# Minibinder design against a Hydroidolina SBF1/SBF2 domain-containing protein

Target sequence, possibly a single domain: MLMFVHELSHRPIKNSASKRDSLTDELIELYDKDFEINYDAETEEFDMECKKFMNEFVGHIFEADGYSTQEDKAKFGLLVQHQEGRSWFAKFVDGQRVKSKEVTEFAFYRLVQYFAVCLFECNVADDFAPATTLMNMCFTYNFTSTNAIGRTAGQSSKQFVYEYLKDQPIWKSLRFWDSAFLMAIHADRTKRIGAMSGWNTWDQQQKDDFEIGEENSAFAHLASFLYMMNALGVEKNDREIFRNKMSTIGNLREEQIRELEESIEILQ

Starting binder: SALKFISSAIEYVKSQFGGGEDSDKVDILILFLEDLLDALEESGDGDDDDIEKAQAQIDELADDPDAVAEALARLR

Predicted starting complex, target first:
Amino acid sequence: MLMFVHELSHRPIKNSASKRDSLTDELIELYDKDFEINYDAETEEFDMECKKFMNEFVGHIFEADGYSTQEDKAKFGLLVQHQEGRSWFAKFVDGQRVKSKEVTEFAFYRLVQYFAVCLFECNVADDFAPATTLMNMCFTYNFTSTNAIGRTAGQSSKQFVYEYLKDQPIWKSLRFWDSAFLMAIHADRTKRIGAMSGWNTWDQQQKDDFEIGEENSAFAHLASFLYMMNALGVEKNDREIFRNKMSTIGNLREEQIRELEESIEILQ
Amino acid sequence: SALKFISSAIEYVKSQFGGGEDSDKVDILILFLEDLLDALEESGDGDDDDIEKAQAQIDELADDPDAVAEALARLR
């Protein structure tokens, strides 16, 4: 699937090899041309073009009657080869969840397709910030099947995007998992600390409350990450390496680690 | 056992600091807990009353994102 979608992104309408090479060369020249003279203005212009395109493109993914032309799909494939394109795609996908986490079946399979393309490019470039966002969205967007054969009678079955993306190479990268976890911990710490000055002026209760918050953040993220890693098919040995490392960094208690290990094993 | 973890995780979700913008962690933890309950029901492990109670608490958290935010605010 990934290679097929990637090949489609590189094969535009007619005389595709010739047109694709020429378009790729033009994009390269735009980056290199007059960089010293106009790099700030040229960089902002490309970023704004990525923003404008991805805003529309993502909007069409989520529309019930949405439609993307082959030209738009090819442009998506080109833009996610750049950090700006990956960043805006992930940001607009994340923004859609305020409207609804449940999507139509057609929107669902479009998300699977475009997530696969963007995650492939994230892995090639070691661009882990948008990949982390898309990973979280893999566990967010779902559609409900009313045909729940083989399940509890009268219940609908939810299917999540992650169930269709387990073969992505980026899930095999411990560098990705380490980066994603540490970014999440740092973001939480930044929110809790705020513009605090004078840690030395905190009384003991304030210091204790802060340390409880640090432990809770590390526990919550470790639990979520181990669940996601298991759900995405990350091998047990790699999960154990990750758990041991992050439990030490998070200064987690032995009871928390044991309970979490036992819970993940039940899902095996 | 897994019911003990589920109870701790429910209390932890209620204690989790953060608003609706950063509910990804809460959503993923809820998925984790639902998968655990499904596994316990299929294996027959655990007390049926405890499983039903845990499922009701998880459903309440999933259906009311403001309740999650309110629970977090109470811890402050």
């Amino acid at each position: 699937m990934l290679m097929f979608v990637h090949e489609l992104s590189h094969r535009p309408i007619k005389n595709s090899a010739s047109k694709r090479d020429s378009l790729t060369d033009e994009l390269i020249e735009l980056y290199d041309k007059d960089f010293e003279i106009n790099y700030d203005a040229e960089t902002e212009e490309f970023d704004m073009e990525c923003k404008k395109f991805m805003n529309e493109f993502v909007g069409h993914i989520f529309e019930a009657d949405g439609y993307s032309t082959q030209e738009d799909k090819a442009k998506f494939g080109l833009l996610v080869q750049h950090q700006e394109g990956r960043s805006w795609f992930a940001k607009f996908v994340d923004g859609q969840r305020v409207k609804s986490k449940e999507v139509t079946e057609f929107a669902f399979y479009r998300l699977v397709q475009y997530f696969a393309v963007c995650l492939f490019e994230c892995n090639v470039a070691d661009d882990f910030a948008p990949a982390t966002t898309l990973m979280n969205m893999c566990f967010t967007y779902n559609f409900t099947s009313t045909n729940a054969i083989g399940r509890t009678a009268g219940q609908s079955s939810k299917q999540f995007v992650y169930e269709y993306l387990k073969d992505q190479p980026i899930w095999k990268s411990l560098r990705f998992w380490d980066s994603a976890f540490l970014m999440a911990i740092h973001a939480d710490r930044t929110k809790r600390i705020g513009a605090m000055s004078g840690w030395n002026t905190w009384d003991q209760q304030q210091k204790d409350d802060f340390e409880i918050g640090e432990e809770n953040s590390a526990f919550a993220h470790l639990a979520s990450f181990l669940y996601m890693m298991n759900a995405l098919g990350v091998e047990k040995n790699d999960r154990e390496i990750f758990r041991n490392k992050m439990s030490t960094i998070g200064n987690l208690r032995e009871e928390q680690i044991r309970e979490l290990e036992e819970s993940i094993e039940i899902l095996q | 056992s897994a019911l003990k973890f589920i109870s701790s995780a429910i209390e932890y979700v209620k204690s989790q600091f953060g608003g609706g913008e950063d509910s990804d962690k809460v959503d993923i933890l809820i998925l984790f807990l639902e998968d655990l309950l499904d596994a316990l029901e299929e294996s027959g492990d655990g007390d049926d009353d405890d499983i039903e109670k845990a499922q009701a608490q998880i459903d309440e958290l999933a259906d009311d994102p403001d309740a999650v935010a309110e629970a977090l605010a109470r811890l402050r």

All structures and binding outcomes here are computer predictions, not measurements.

## Mutant 1

With glutamine in place of Tyr12 and methionine in place of Phe32 in the binder, computed binding goes down. In helix 1, Gln12 keeps the target's Phe219 but loses Asn216 and Ala220. In helix 2, Met32 still meets target Ala223 and Tyr227 but leaves Leu260, Ser263, Ile264 and Leu267. Both rings probably cover surface that slimmer chains cannot. The starting design remains the current lead.

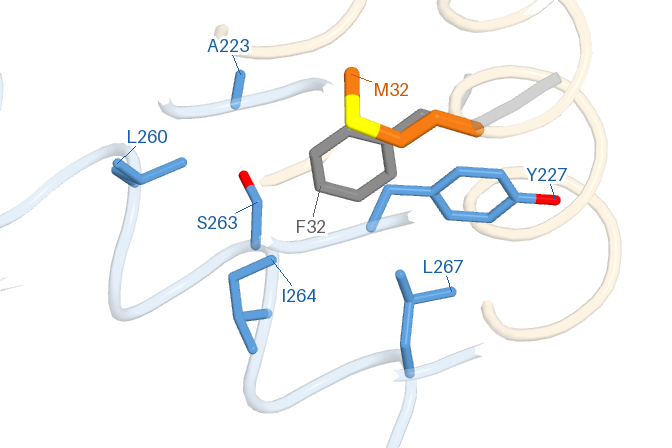
Methionine (orange) in place of Phe32 (gray), with target residues (blue) including Ala223, Tyr227 and Leu267. Each close-up shows one of several predicted models, with close polar atoms joined by dashes; the text follows the consensus of the predictions, so the two can differ.

## Mutant 2

Phenylalanine in place of loop residue Asp22, with alanine in place of Arg76, leaves computed binding about the same. Asp22 only grazes the target's Arg97 and Lys191, and Phe22 finds no lasting partner. Position 76 has none either way. Neither edit is kept.

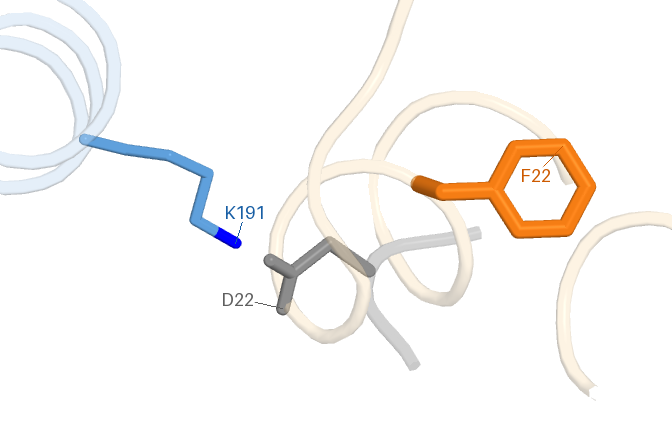
Phenylalanine in place of Asp22, with target Lys191.

## Mutant 3

Leucine in place of Gln16 and histidine in place of Phe32 make the modelled interaction weaker. Leu16 loses a faint contact with target Asp188 and Asn216. His32, like methionine, reaches only target Ala223 and Tyr227, suggesting that this largely nonpolar patch prefers a bigger hydrophobic ring. The current lead stands.

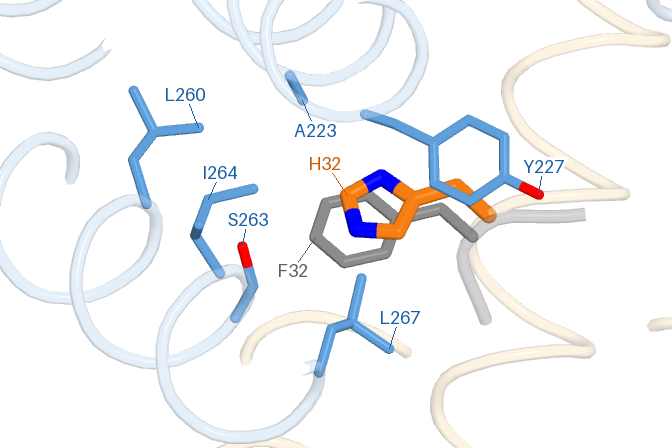
Histidine in place of Phe32, with target Ala223, Tyr227, Leu260 and Leu267.

## Mutant 4

Leucine in place of Phe5, with glutamate in place of Leu29, is strongly disfavored by the calculation. Phe5 lies against target Phe219, Glu259, Leu260 and Ser263, while Leu29 brushes Ala220, Ala223 and Ser224. The mutant has no reliable predicted placement, so its contacts cannot be read. A charge beside those small residues could be costly, but the edits are not separated. Both are dropped.

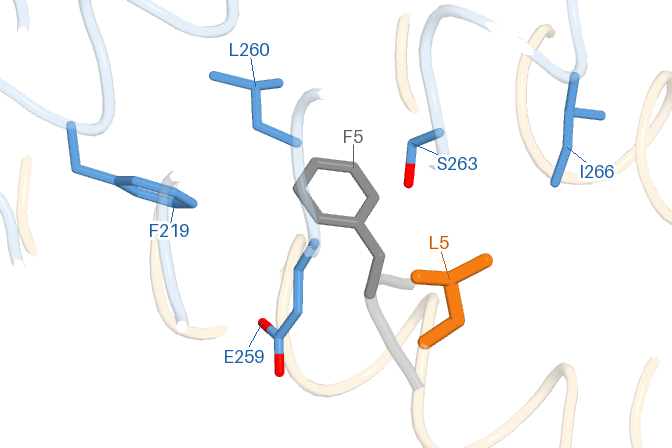
Leucine in place of Phe5, overlaid on the earlier pose, with target Phe219, Glu259 and Leu260.

## Mutant 5

Computed binding falls with glutamate in place of Asp24 and asparagine in place of Leu36, both in helix 2. Glu24 keeps the salt bridge to target Arg97 and adds a hydrogen bond to Asn136, but remains near the like-charged Asp94. Asn36 retains target Ser263 while losing Ile266 and Leu267, a hydrophobic loss that may outweigh the new bond. Neither edit stays.

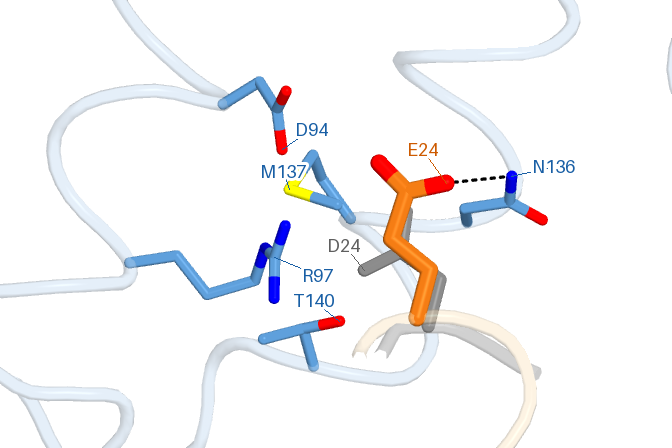
Glutamate in place of Asp24, with target Asp94, Arg97 and Asn136.

## Mutant 6

Methionine in place of Leu31 and glutamate in place of Asp35 barely change the modelled interaction. Met31 covers the same target rings, Phe139, Phe160 and Tyr227, and Glu35 preserves the hydrogen bond to Tyr227. Similar chemistry seems to do a similar job, and the current lead is unchanged.

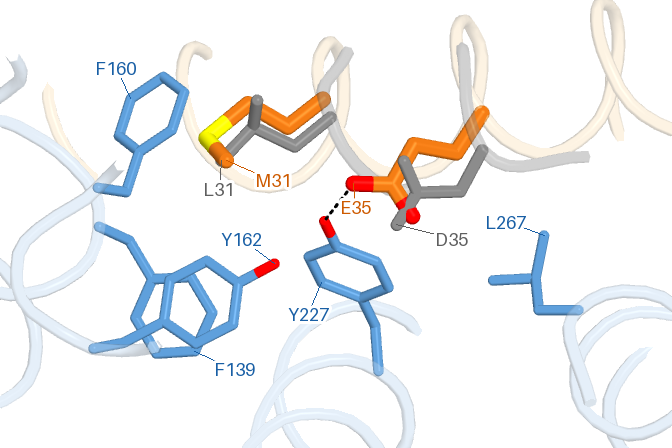
Methionine in place of Leu31 and glutamate in place of Asp35, with target Phe139, Phe160 and Tyr227.

## Mutant 7

With leucine in place of Phe5 and proline in place of Asp24, computed binding goes up. Leu5 keeps only target Phe219 and Leu260. Pro24 gives up a salt bridge but rests against target Arg97, Asn136 and Met137, and removes the charge near Asp94, which may help. Proline also suits the start of a helix. Binder Tyr12 gains a hydrogen bond to target His221.

This becomes the current lead. Leu5 can evidently be accommodated, casting suspicion on Glu29 in mutant 4.

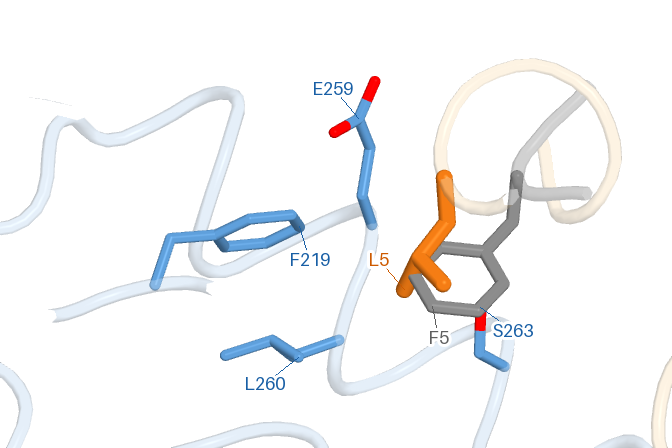
Leucine in place of Phe5, with target Phe219, Glu259, Leu260 and Ser263.

## Mutant 8

The modelled interaction gets weaker with glutamate in place of Lys4 and isoleucine in place of Leu31. Glu4 turns a salt bridge with target Glu259 into a likely repulsion. Ile31, branched close to the backbone, misses target Phe139, which both leucine and methionine reach. Either edit could be responsible, and both are discarded.

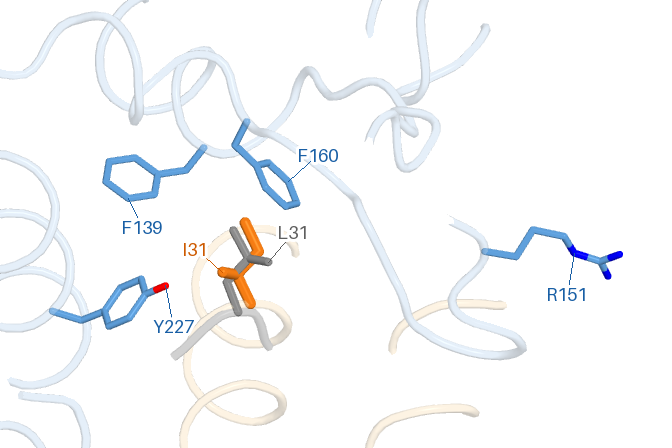
Isoleucine in place of Leu31, with target Phe139, Phe160 and Tyr227.

## Mutant 9

The calculation favors proline in place of Ala2 together with methionine in place of Leu29. Position 2 only skims the target near Ser263, before and after. Met29 settles against target Ala220, which leucine merely brushes, perhaps because a flexible, uncharged chain fits better. Binder Gln16 also gains contact with target Asp188, and Ala39 and Leu40 take over Ile266 from Leu36. Both edits enter the current lead.

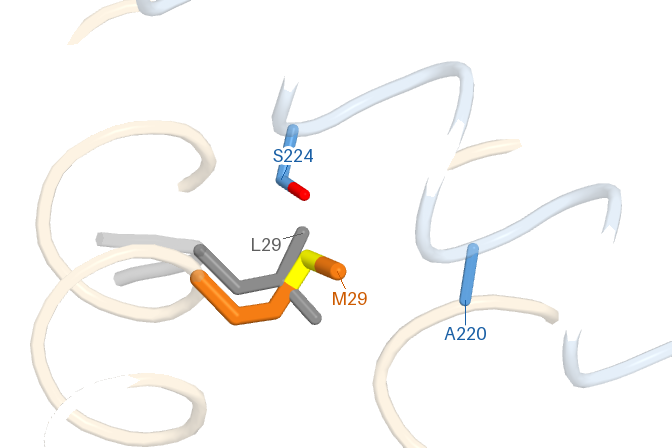
Methionine in place of Leu29, with target Ala220 and Ser224.

## Mutant 10

Leucine in place of Tyr12, with tyrosine in place of Asp22, sends computed binding sharply down. Leu12 touches target Asn216, Phe219 and Ala220 but cannot make tyrosine's hydrogen bonds to Asp188 and His221. In the current lead, Asp22 forms salt bridges with target Arg97 and Lys101; Tyr22 offers only packing and a hydrogen bond to Lys101. The binder also shifts, plausibly because both polar anchors are disturbed. The edits are dropped.

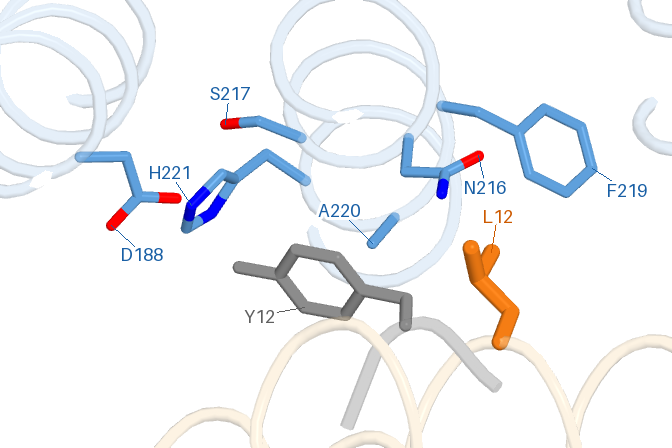
Leucine in place of Tyr12, with target Asp188, Ala220 and His221.

## Mutant 11

With phenylalanine in place of Ser8 and threonine in place of Asp35, the modelled interaction gets stronger. Ser8 meets only target Phe219, whereas Phe8 spreads across Asn216, Phe219 and Ala220. Thr35 stays against target Tyr227 without the hydrogen bond, and binder Tyr12 switches a hydrogen bond from target His221 to Ser217. The added ring is the likelier benefit, though it is not tested alone. This is now the current lead.

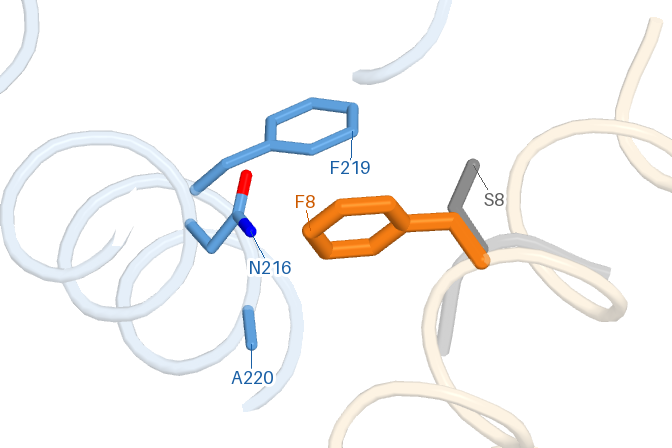
Phenylalanine in place of Ser8, with target Asn216, Phe219 and Ala220.

## Mutant 12

Tyrosine in place of Lys25 and glycine in place of Asp27 lower computed binding. Tyr25 reaches target Asn136 and Phe225 but forfeits the salt bridge to Asp188 and a hydrogen bond to the Ala184 backbone. Gly27 loses salt bridges to target Arg97 and Lys101 and may loosen helix 2. Extra packing apparently cannot offset these losses, so the current lead holds.

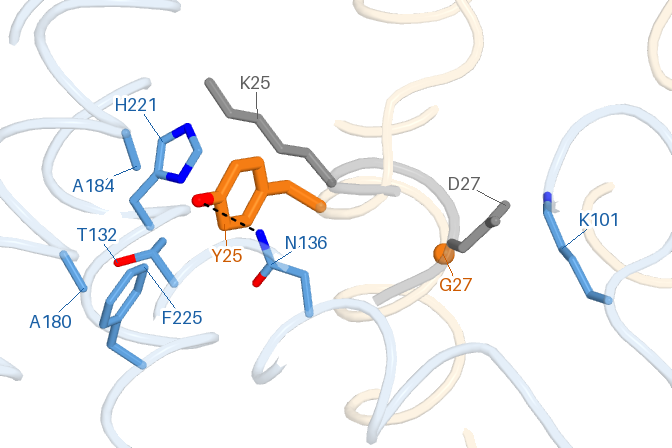
Tyrosine in place of Lys25 and glycine in place of Asp27, with target Lys101, Asn136, Ala184 and Phe225.

## Mutant 13

The modelled interaction gets much weaker with glutamate in place of Tyr12 and glutamate in place of Asp48. Position 48, in helix 3, has no stable target contact in either form. Glu12 keeps only target Asn216, losing the hydrogen bonds to Asp188 and Ser217 and the contact with Ala220. An acid probably suits Asp188 poorly. Neither edit is retained.

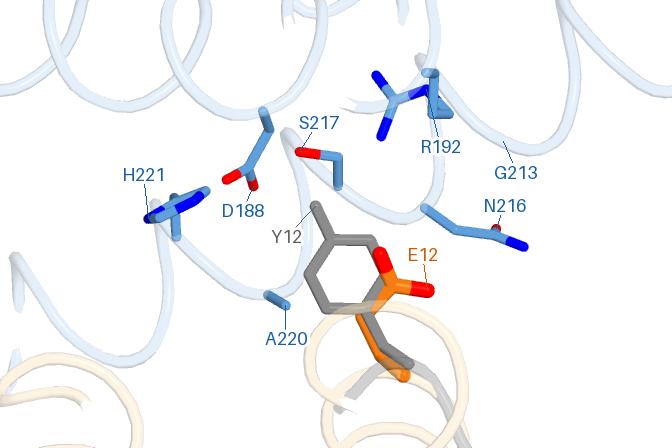
Glutamate in place of Tyr12, with target Asp188, Asn216, Ser217 and Ala220.

## Mutant 14

Glutamate in place of Tyr12, now with serine in place of Ala69, is heavily disfavored by the calculation. Position 69, in helix 4, makes no lasting target contact. Glu12 touches target Asn216 and Ala220 but again lacks tyrosine's hydrogen bonds. The same drop with a different noncontacting partner edit points to position 12 as the cause. The current lead stays.

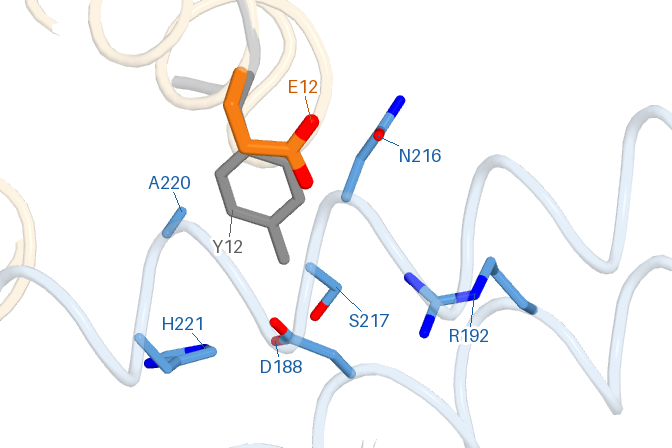
Glutamate in place of Tyr12, with target Asp188, Arg192, Ser217 and His221.

## Mutant 15

Computed binding holds roughly level with glycine in place of Ser1 and valine in place of Ile28. Gly1 loses a backbone hydrogen bond to target Glu262, while Val28 keeps isoleucine's partners, target Asn136, Phe139 and Met228. Binder Asp27 gains a hydrogen bond to target Thr140, perhaps compensating. The edits are not adopted.

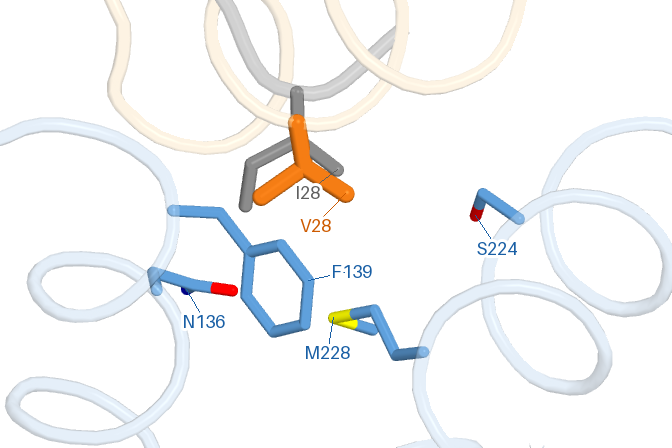
Valine in place of Ile28, with target Asn136, Phe139 and Met228.

## The final design

Mutant 11 is the best design, with far stronger predicted binding than the start and a confidently modelled interface. It carries Pro2, Leu5, Phe8, Pro24, Met29 and Thr35.

Final binder: SPLKLISFAIEYVKSQFGGGEDSPKVDIMILFLETLLDALEESGDGDDDDIEKAQAQIDELADDPDAVAEALARLR

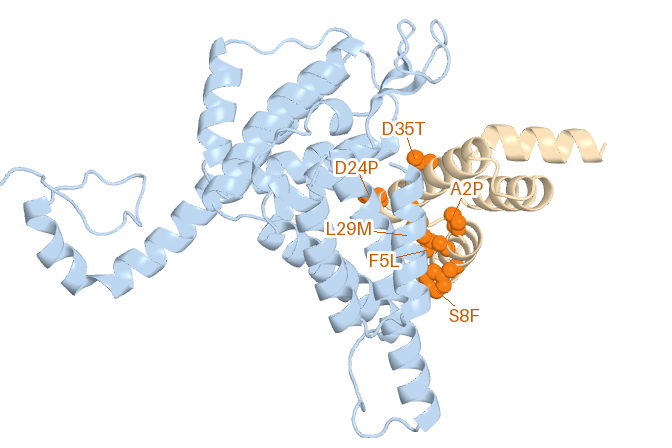
The final complex, with the target pale blue, the binder pale orange and side chains that differ from the start as orange spheres.

## What the target wants

Because the edits come in pairs, most single-position preferences are inferences. On binder helix 1, the predictions favor Leu5 and Phe8 against target Phe219 and, most clearly, Tyr12, which combines a broad ring with hydrogen bonds to target Asp188 and Ser217.

On helix 2, they favor a hydrophobic face: isoleucine or valine at 28, methionine at 29, leucine or methionine at 31, Phe32 and Leu36. These cover target Phe139, Phe160, Ala220, Tyr227 and Leu267. Position 35 tolerates threonine or an acid.

Around that face, the calculation favors uncharged Pro24 near target Asp94 and matched charges elsewhere: binder Lys25 with target Asp188, and binder Asp22 and Asp27 toward target Arg97 and Lys101. The predictions argue against replacing Tyr12, shrinking Phe32, making position 36 polar, stripping the charges from 25 and 27, or placing acids at 4 or 29.